# Interface edits in a minibinder against an MmcQ-like protein

The target was an MmcQ-like protein from Pseudomonadota. Its binding site spanned strands, loops and helices, and mixed exposed hydrophobic side chains with several lysines and arginines. All structures and effects on binding described here were predicted by computation, and none was measured in a laboratory.

Target sequence: MSPEAFDAACRALPAVTMDRPWGSDQVYKVGGKMFAVMGDAIARGGVSFKVSDVAYEVLIETGRAVPAPYLARARWVKFDDLSGLDPAEVENWLTTAHGLVAAKLTRAVRAGLGLR

Starting binder, 69 residues: SREEIIEQIRGKLMGQYNLSSDLSDLFDDLKDVENADKPEEEIIKDMFESLEEMAEIREQIISLLKQLQ

The predicted pose of the binder on its target:
């Protein structure tokens, strides 16, 4: 999956915003809460996102991903390289990440964003 | 090199950003423990751990800035 495809997949999800803290890393949010990050390709940033408890265990145990630095307690994983990842699989993970984060927003915040 | 030091500082600032996001989520849980995934004592413990990691990043950024002087 290309960086452009990852960005498009994130932005296609409902009520997504993106921030560039410190000028490079792209932080994708719903309701002001992070669900995915794409690092600068020059800085070997990779991608990280929130996953379910089950997916966290499976992805770490199979060696497909590592715990995301500083976000492991929150069940985030990191992939060092996008280029070998199946786009359909990444899109499913991003949909799940977005849903996990959106579910923890307050009812008022979800209603204001047009989310269920 | 200067560029390498600046890139390391940027990486540390991003780490601090990530920890701040984690603290924000933990604080939401602390305000609403009945709907949290873990008991209040674990929320507080995790906030202490995140604050300790932020203090380490602060020290690392200070050290990197001194290398530029």
């Amino acid at each position: 999956m290309s960086p452009e495809a990852f960005d498009a997949a994130c932005r296609a999800l409902p009520a997504v915003t993106m921030d560039r803290p410190w000028g490079s890393d792209q932080v994708y949010k719903v309701g002001g809460k992070m669900f995915a990050v794409m690092g600068d390709a020059i800085a070997r940033g990779g991608v990280s996102f929130k996953v379910s408890d089950v997916a966290y265990e499976v992805l770490i145990e199979t060696g497909r991903a590592v715990p995301a630095p500083y976000l492991a307690r929150a069940r985030w994983v990191k992939f060092d390289d996008l280029s070998g990842l199946d786009p359909a699989e990444v899109e499913n993970w991003l949909t799940t990440a977005h849903g996990l984060v959106a579910a923890k927003l307050t009812r008022a915040v979800r209603a204001g964003l047009g989310l269920r | 090199s200067r560029e390498e030091i600046i890139e390391q500082i940027r990486g540390k600032l991003m780490g601090q950003y990530n920890l701040s996001s984690d603290l924000s989520d933990l604080f939401d849980d602390l305000k609403d423990v009945e709907n949290a995934d873990k008991p209040e004592e674990e929320i507080i413990k995790d906030m202490f751990e995140s604050l300790e990691e932020m203090a380490e990043i602060r020290e690392q950024i200070i050290s990197l800035l001194k290398q530029l002087q």

In the starting design, binder helix 1 lay against the target's Pro21, Trp22, Val27 and Met34 and formed salt bridges with its Asp25, Lys33, Arg73 and Lys104. Helix 2 met the target's Tyr70 and Arg73. Each variant was made from, and compared with, the best design up to that point, called the template.

## Glu53Asp

The Glu53Asp variant, edited in helix 2, ranked lower than the template. Both acids formed a salt bridge with target Arg73, and the aspartate also touched target Tyr70, while binder Met14 gained contact with target Trp22. No lost contact explained the result, although the shorter side chain may have reached the arginine with poorer geometry.

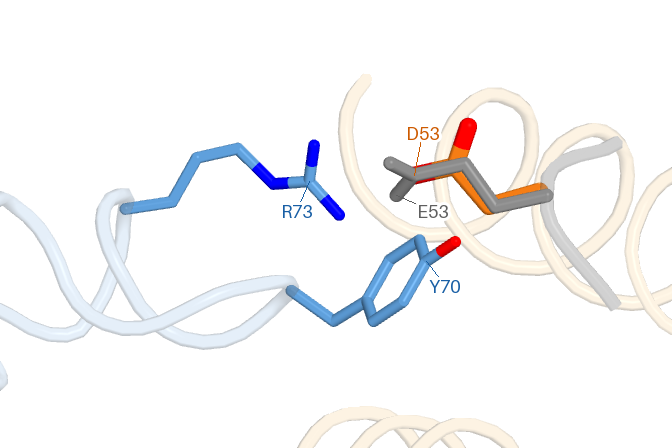
Glu53Asp beside Tyr70 and Arg73, with the old side chain in gray, the new one in orange and the target's residues in blue. These views use one predicted model apiece and draw its polar contacts as dashes; the description keeps to bonds found in a majority of the models.

## Met14Asn

Met14Asn, in helix 1, left the ranking essentially unchanged, and the template was retained. Methionine had rested on target Pro21 and Asp25, whereas asparagine lay against target Trp22 and Asp25 and hydrogen-bonded to Ser24. Binder Arg10 also gained a hydrogen bond to the backbone of target Trp22. The new polar interactions may have offset the lost hydrophobic packing.

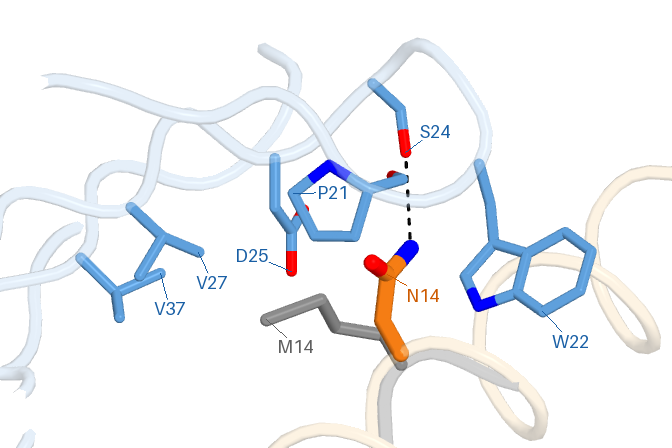
Met14Asn among target Pro21, Trp22, Ser24 and Asp25.

## Leu13Ile and Ser21Met

Combining Leu13Ile and Ser21Met in helix 1 gave a variant that was far inferior by the score. In the template, Leu13 contacted target Trp22 and Ser21 contacted target Met34, but the variant could not be placed reliably on the target. Isoleucine's branching near the backbone or methionine's greater bulk could have spoiled the fit, and their effects could not be separated.

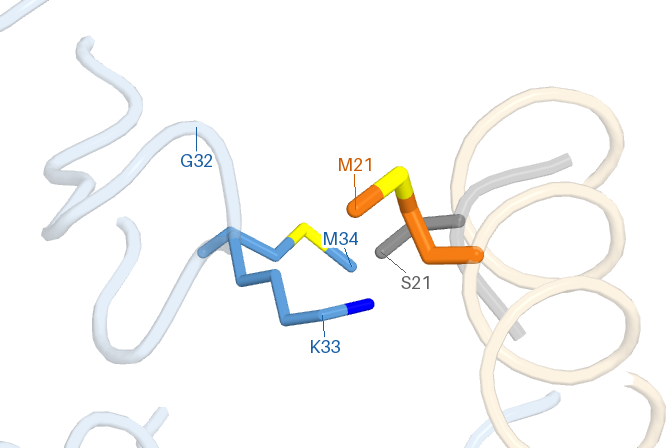
Ser21Met near target Gly32, Lys33 and Met34.

## Asp29Trp

Asp29Trp, further along helix 1, was predicted to diminish binding greatly. The aspartate had paired with target Lys104, and after the edit no dependable binding arrangement emerged. Replacing a complementary charge with a bulky, neutral ring was a plausible cause.

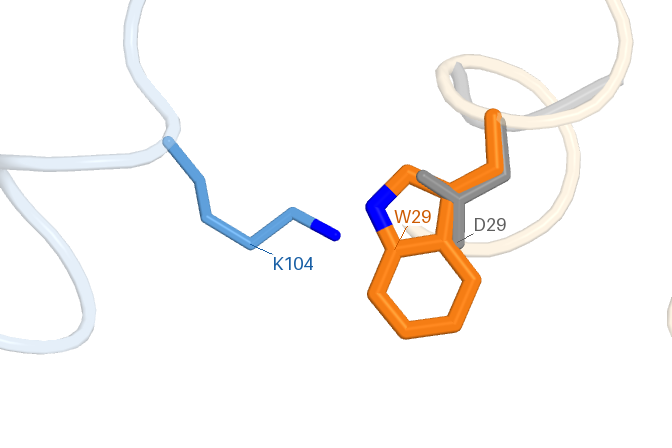
Asp29Trp near target Lys104, with the variant overlaid on the template's pose.

## Asp22Phe

Asp22Phe, in helix 1, was predicted to boost binding. The aspartate's salt bridge with target Arg73 gave way to packing of the phenyl ring against target Arg73 and Ala74. Arginine offers a broad surface for packing as well as a charge, and binder Glu49 and Glu53 already paired with this one, so nonpolar cover was probably worth more than another acid. This variant became the template.

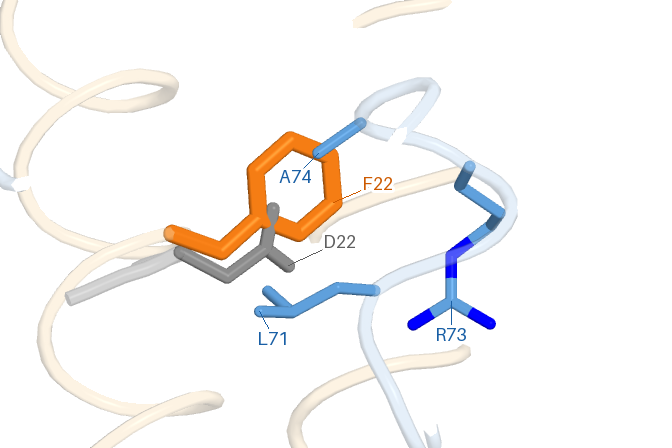
Asp22Phe beside target Leu71, Arg73 and Ala74.

## Phe22Met and Asp28Asn

With both Phe22Met and Asp28Asn in helix 1, the design ranked far lower. Methionine kept the contact with target Arg73 but not with Ala74. Asp28 had formed a salt bridge with target Lys33, which the neutral asparagine only grazed. The lost charge pair, the reduced packing or both may have been responsible.

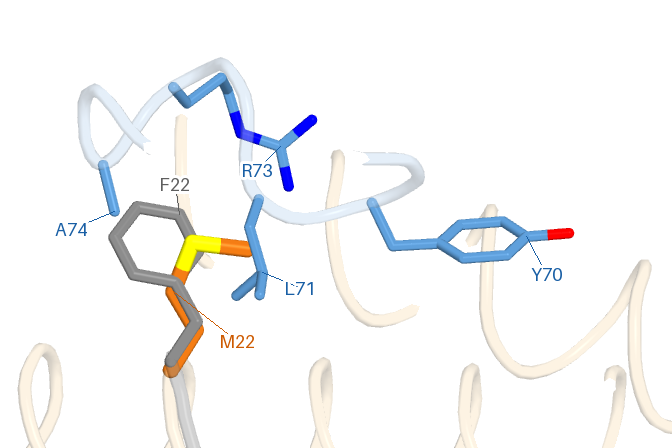
Phe22Met with target Tyr70, Leu71, Arg73 and Ala74.

## Tyr17Phe

The helix 1 edit Tyr17Phe was inferior by the score. The ring still sat against target Pro21, Val27 and Met34, but without its hydroxyl it lost the hydrogen bond to target Lys29. That bond apparently mattered more than a new contact between binder Asn18 and target Met34.

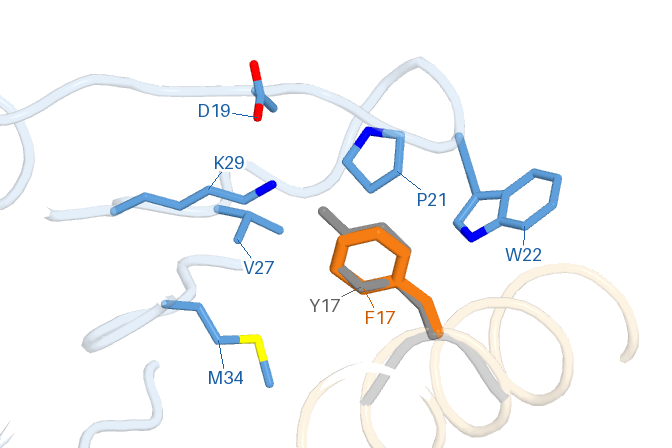
Tyr17Phe among target Pro21, Val27, Lys29 and Met34.

## Gly15Asp

The variant carrying Gly15Asp in helix 1 ranked higher and became the template, with Phe22 retained. Glycine had scarcely reached target Tyr70, whereas aspartate packed against that ring and formed a salt bridge with target Arg44. Binder Arg10 also came into contact with target Ser24. The gain probably came from giving a nearly unused position a side chain that complemented a positive charge in a target loop.

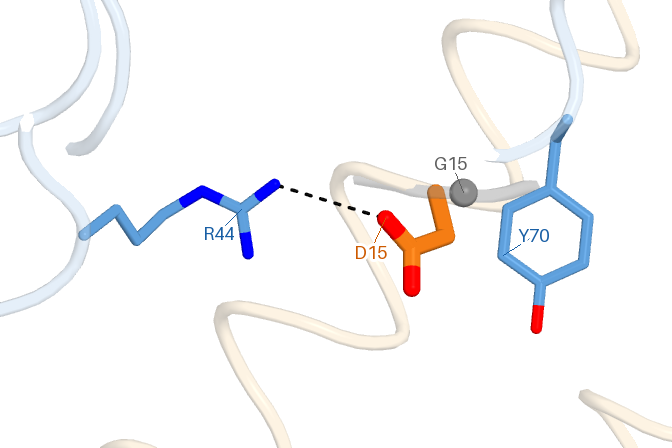
Gly15Asp with target Arg44 and Tyr70.

## Asp15Met

At the same position, Asp15Met was predicted to diminish binding. Methionine preserved the packing against target Tyr70 but could not form the salt bridge with Arg44. A hydrogen bond gained between binder Ser24 and target Lys33 did not make up the difference, suggesting that the aspartate's charge was an important part of its value.

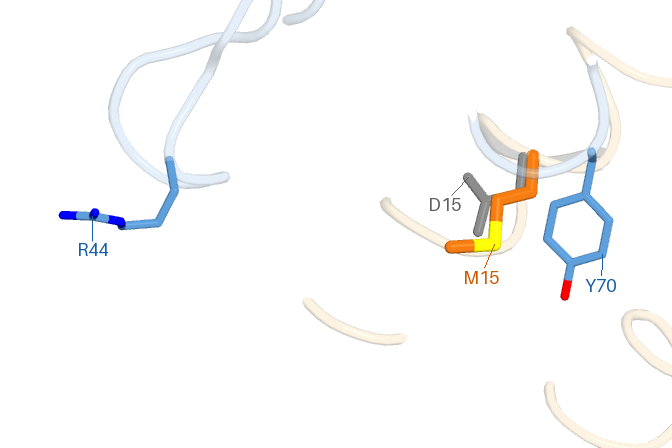
Asp15Met beside target Arg44 and Tyr70.

## Ile57Trp

Ile57Trp, in helix 2, ranked far lower than the template. Isoleucine had leaned on target Tyr70, but the larger tryptophan hardly met it. Elsewhere, binder Met14 reached target Val37, binder Asp37 paired with target Lys104, and binder Asp46 exchanged packing for a salt bridge with target Arg73, while binder Arg10 lost contact with target Ser24. The indole may have fitted poorly in the space beside the tyrosine, forcing adjustments across the interface.

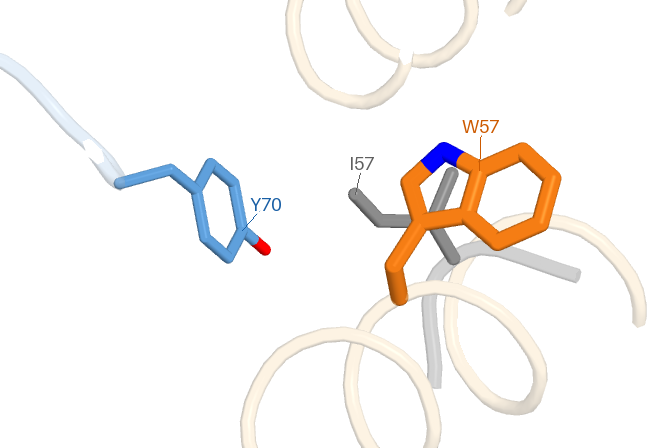
Ile57Trp next to target Tyr70.

## Asp15Tyr and Ser50Tyr

Asp15Tyr in helix 1 and Ser50Tyr in helix 2 were together far inferior by the score. Tyr15 still touched target Tyr70 but lacked the salt bridge with Arg44. Ser50 had hydrogen-bonded to target Arg73, whereas Tyr50 found no stable partner on the target. The binder also shifted: its Tyr17, Asn18 and Leu19 parted from target Val27, Leu71 and Tyr70, respectively, and its Asn18 moved onto target Met34. Lost polar interactions and added bulk could both have contributed, and neither edit could be blamed alone.

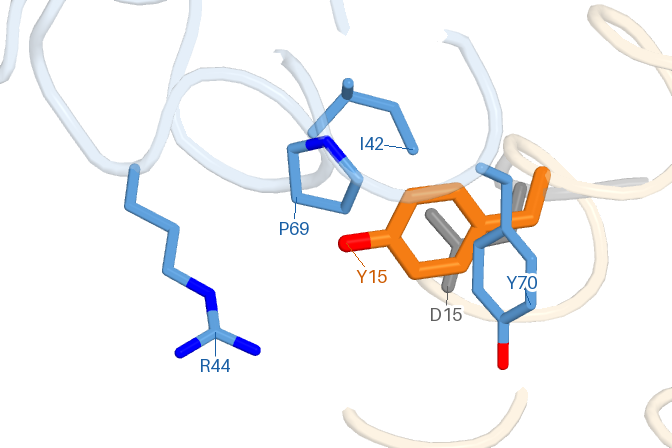
Asp15Tyr with target Ile42, Arg44, Pro69 and Tyr70.

## Leu13Phe and Asn18Leu

Paired in helix 1, Leu13Phe and Asn18Leu were superior by the score. Phe13 lay against target Trp22, as leucine had, while position 18 moved from target Leu71 to Met34. Binder Phe22 now reached target Leu71 and binder Met14 reached target Ser24, although binder Tyr17 lost contact with target Met34. An aromatic partner for the tryptophan and a nonpolar partner for the methionine could each have helped, but their shares were unresolved. Both edits joined Asp15 and Phe22 in the template.

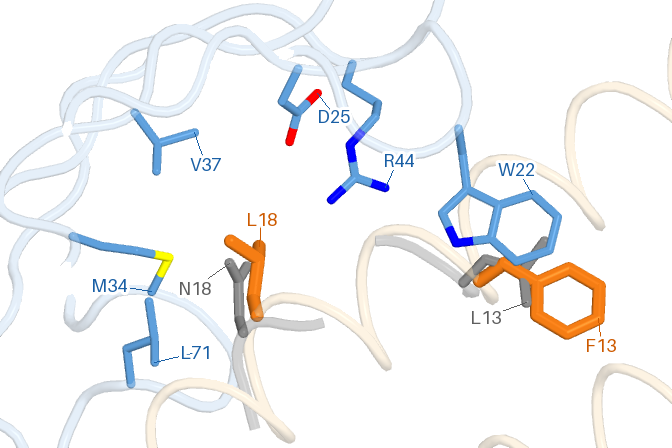
Leu13Phe and Asn18Leu with target residues including Trp22, Met34 and Leu71.

## Phe13Val

A large drop in predicted binding followed Phe13Val. Valine still touched target Trp22, so the contacts alone did not explain the drop. Its short, branched side chain probably covered less of the indole, and valine also tends to be less favorable in a helix.

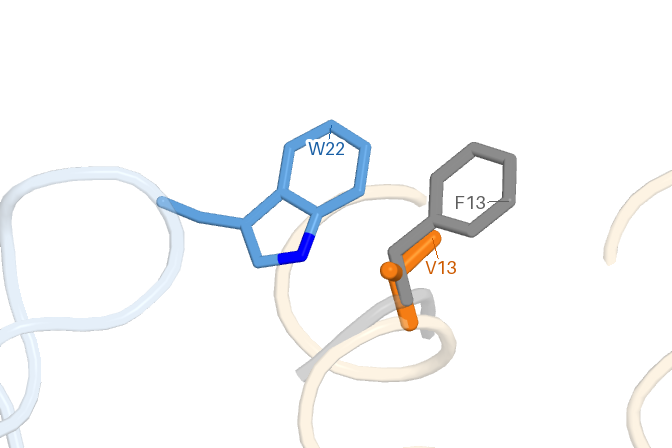
Phe13Val beside target Trp22.

## Phe22Leu

Phe22Leu ranked about level with the template and was not carried forward. Leucine retained the contacts with target Leu71 and Arg73 and lost the one with Ala74. In this setting, a bulky aliphatic side chain appeared to serve about as well as an aromatic ring.

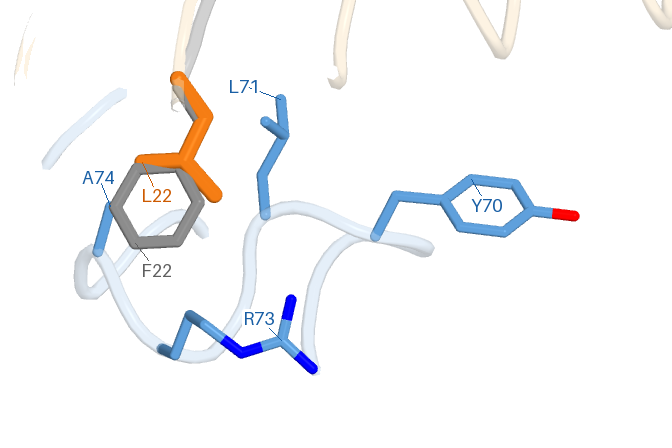
Phe22Leu among target Tyr70, Leu71, Arg73 and Ala74.

## Leu19Ala and Asp46Phe

Leu19Ala in helix 1, combined with Asp46Phe in helix 2, made no appreciable difference by the score, so the template stood. Positions 19 and 46 kept their respective contacts with target Tyr70 and Arg73, while binder Ser50 lost its hydrogen bond to that arginine. Either both positions were tolerant or opposing effects cancelled.

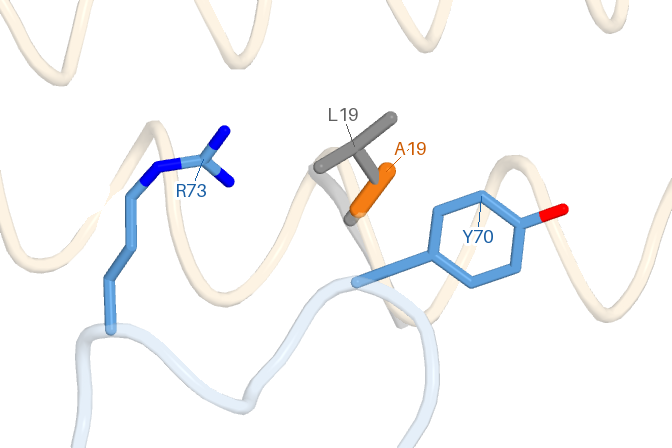
Leu19Ala near target Tyr70 and Arg73.

## Phe13Glu

The Phe13Glu variant ranked lower than the template. Glutamate maintained contact with target Trp22, but a flexible chain ending in a charge was probably a poorer partner for the indole than a phenyl ring. The penalty was smaller than with valine, suggesting that reach or helix preference mattered alongside hydrophobicity.

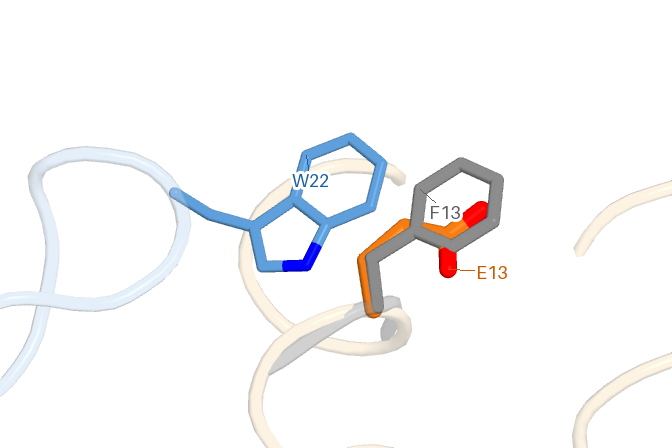
Phe13Glu next to target Trp22.

## The resulting design and the target's preferences

The best design carried Leu13Phe, Gly15Asp, Asn18Leu and Asp22Phe, all in helix 1. It ranked far higher than the starting design, and its interface was predicted with confidence.

Final binder sequence: SREEIIEQIRGKFMDQYLLSSFLSDLFDDLKDVENADKPEEEIIKDMFESLEEMAEIREQIISLLKQLQ

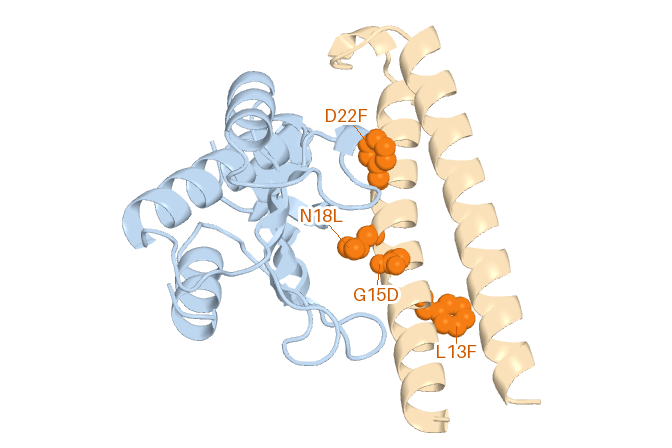
The whole final complex, with the target in pale blue, the binder in pale orange and the side chains that differ from the start as orange spheres.

The predictions favored a binder that covered the target's exposed nonpolar surfaces with helix 1. At binder position 22, phenylalanine or leucine suited target Leu71 and Arg73. Binder Phe13 and Leu18, favored as a pair, covered target Trp22 and Met34. At binder position 17, tyrosine was preferred, probably because it combined ring packing with a hydrogen bond to target Lys29.

Around this patch, the predictions favored acids facing the target's positive charges, most clearly binder Asp15 opposite target Arg44. The best design also kept its Asp25 and Asp28 at target Lys33, its Asp29 at target Lys104, and its Glu49 and Glu53 at target Arg73, with glutamate preferred to aspartate at position 53. Binder position 14 tolerated asparagine, and positions 19 and 46 tolerated a joint change.

The predictions disfavored valine or glutamate at binder position 13, loss of the acid at 15 or the hydroxyl at 17, and tryptophan at 29 or at 57, where the smaller isoleucine suited target Tyr70. The pairs Leu13Ile with Ser21Met, Phe22Met with Asp28Asn, and Asp15Tyr with Ser50Tyr were also strongly disfavored.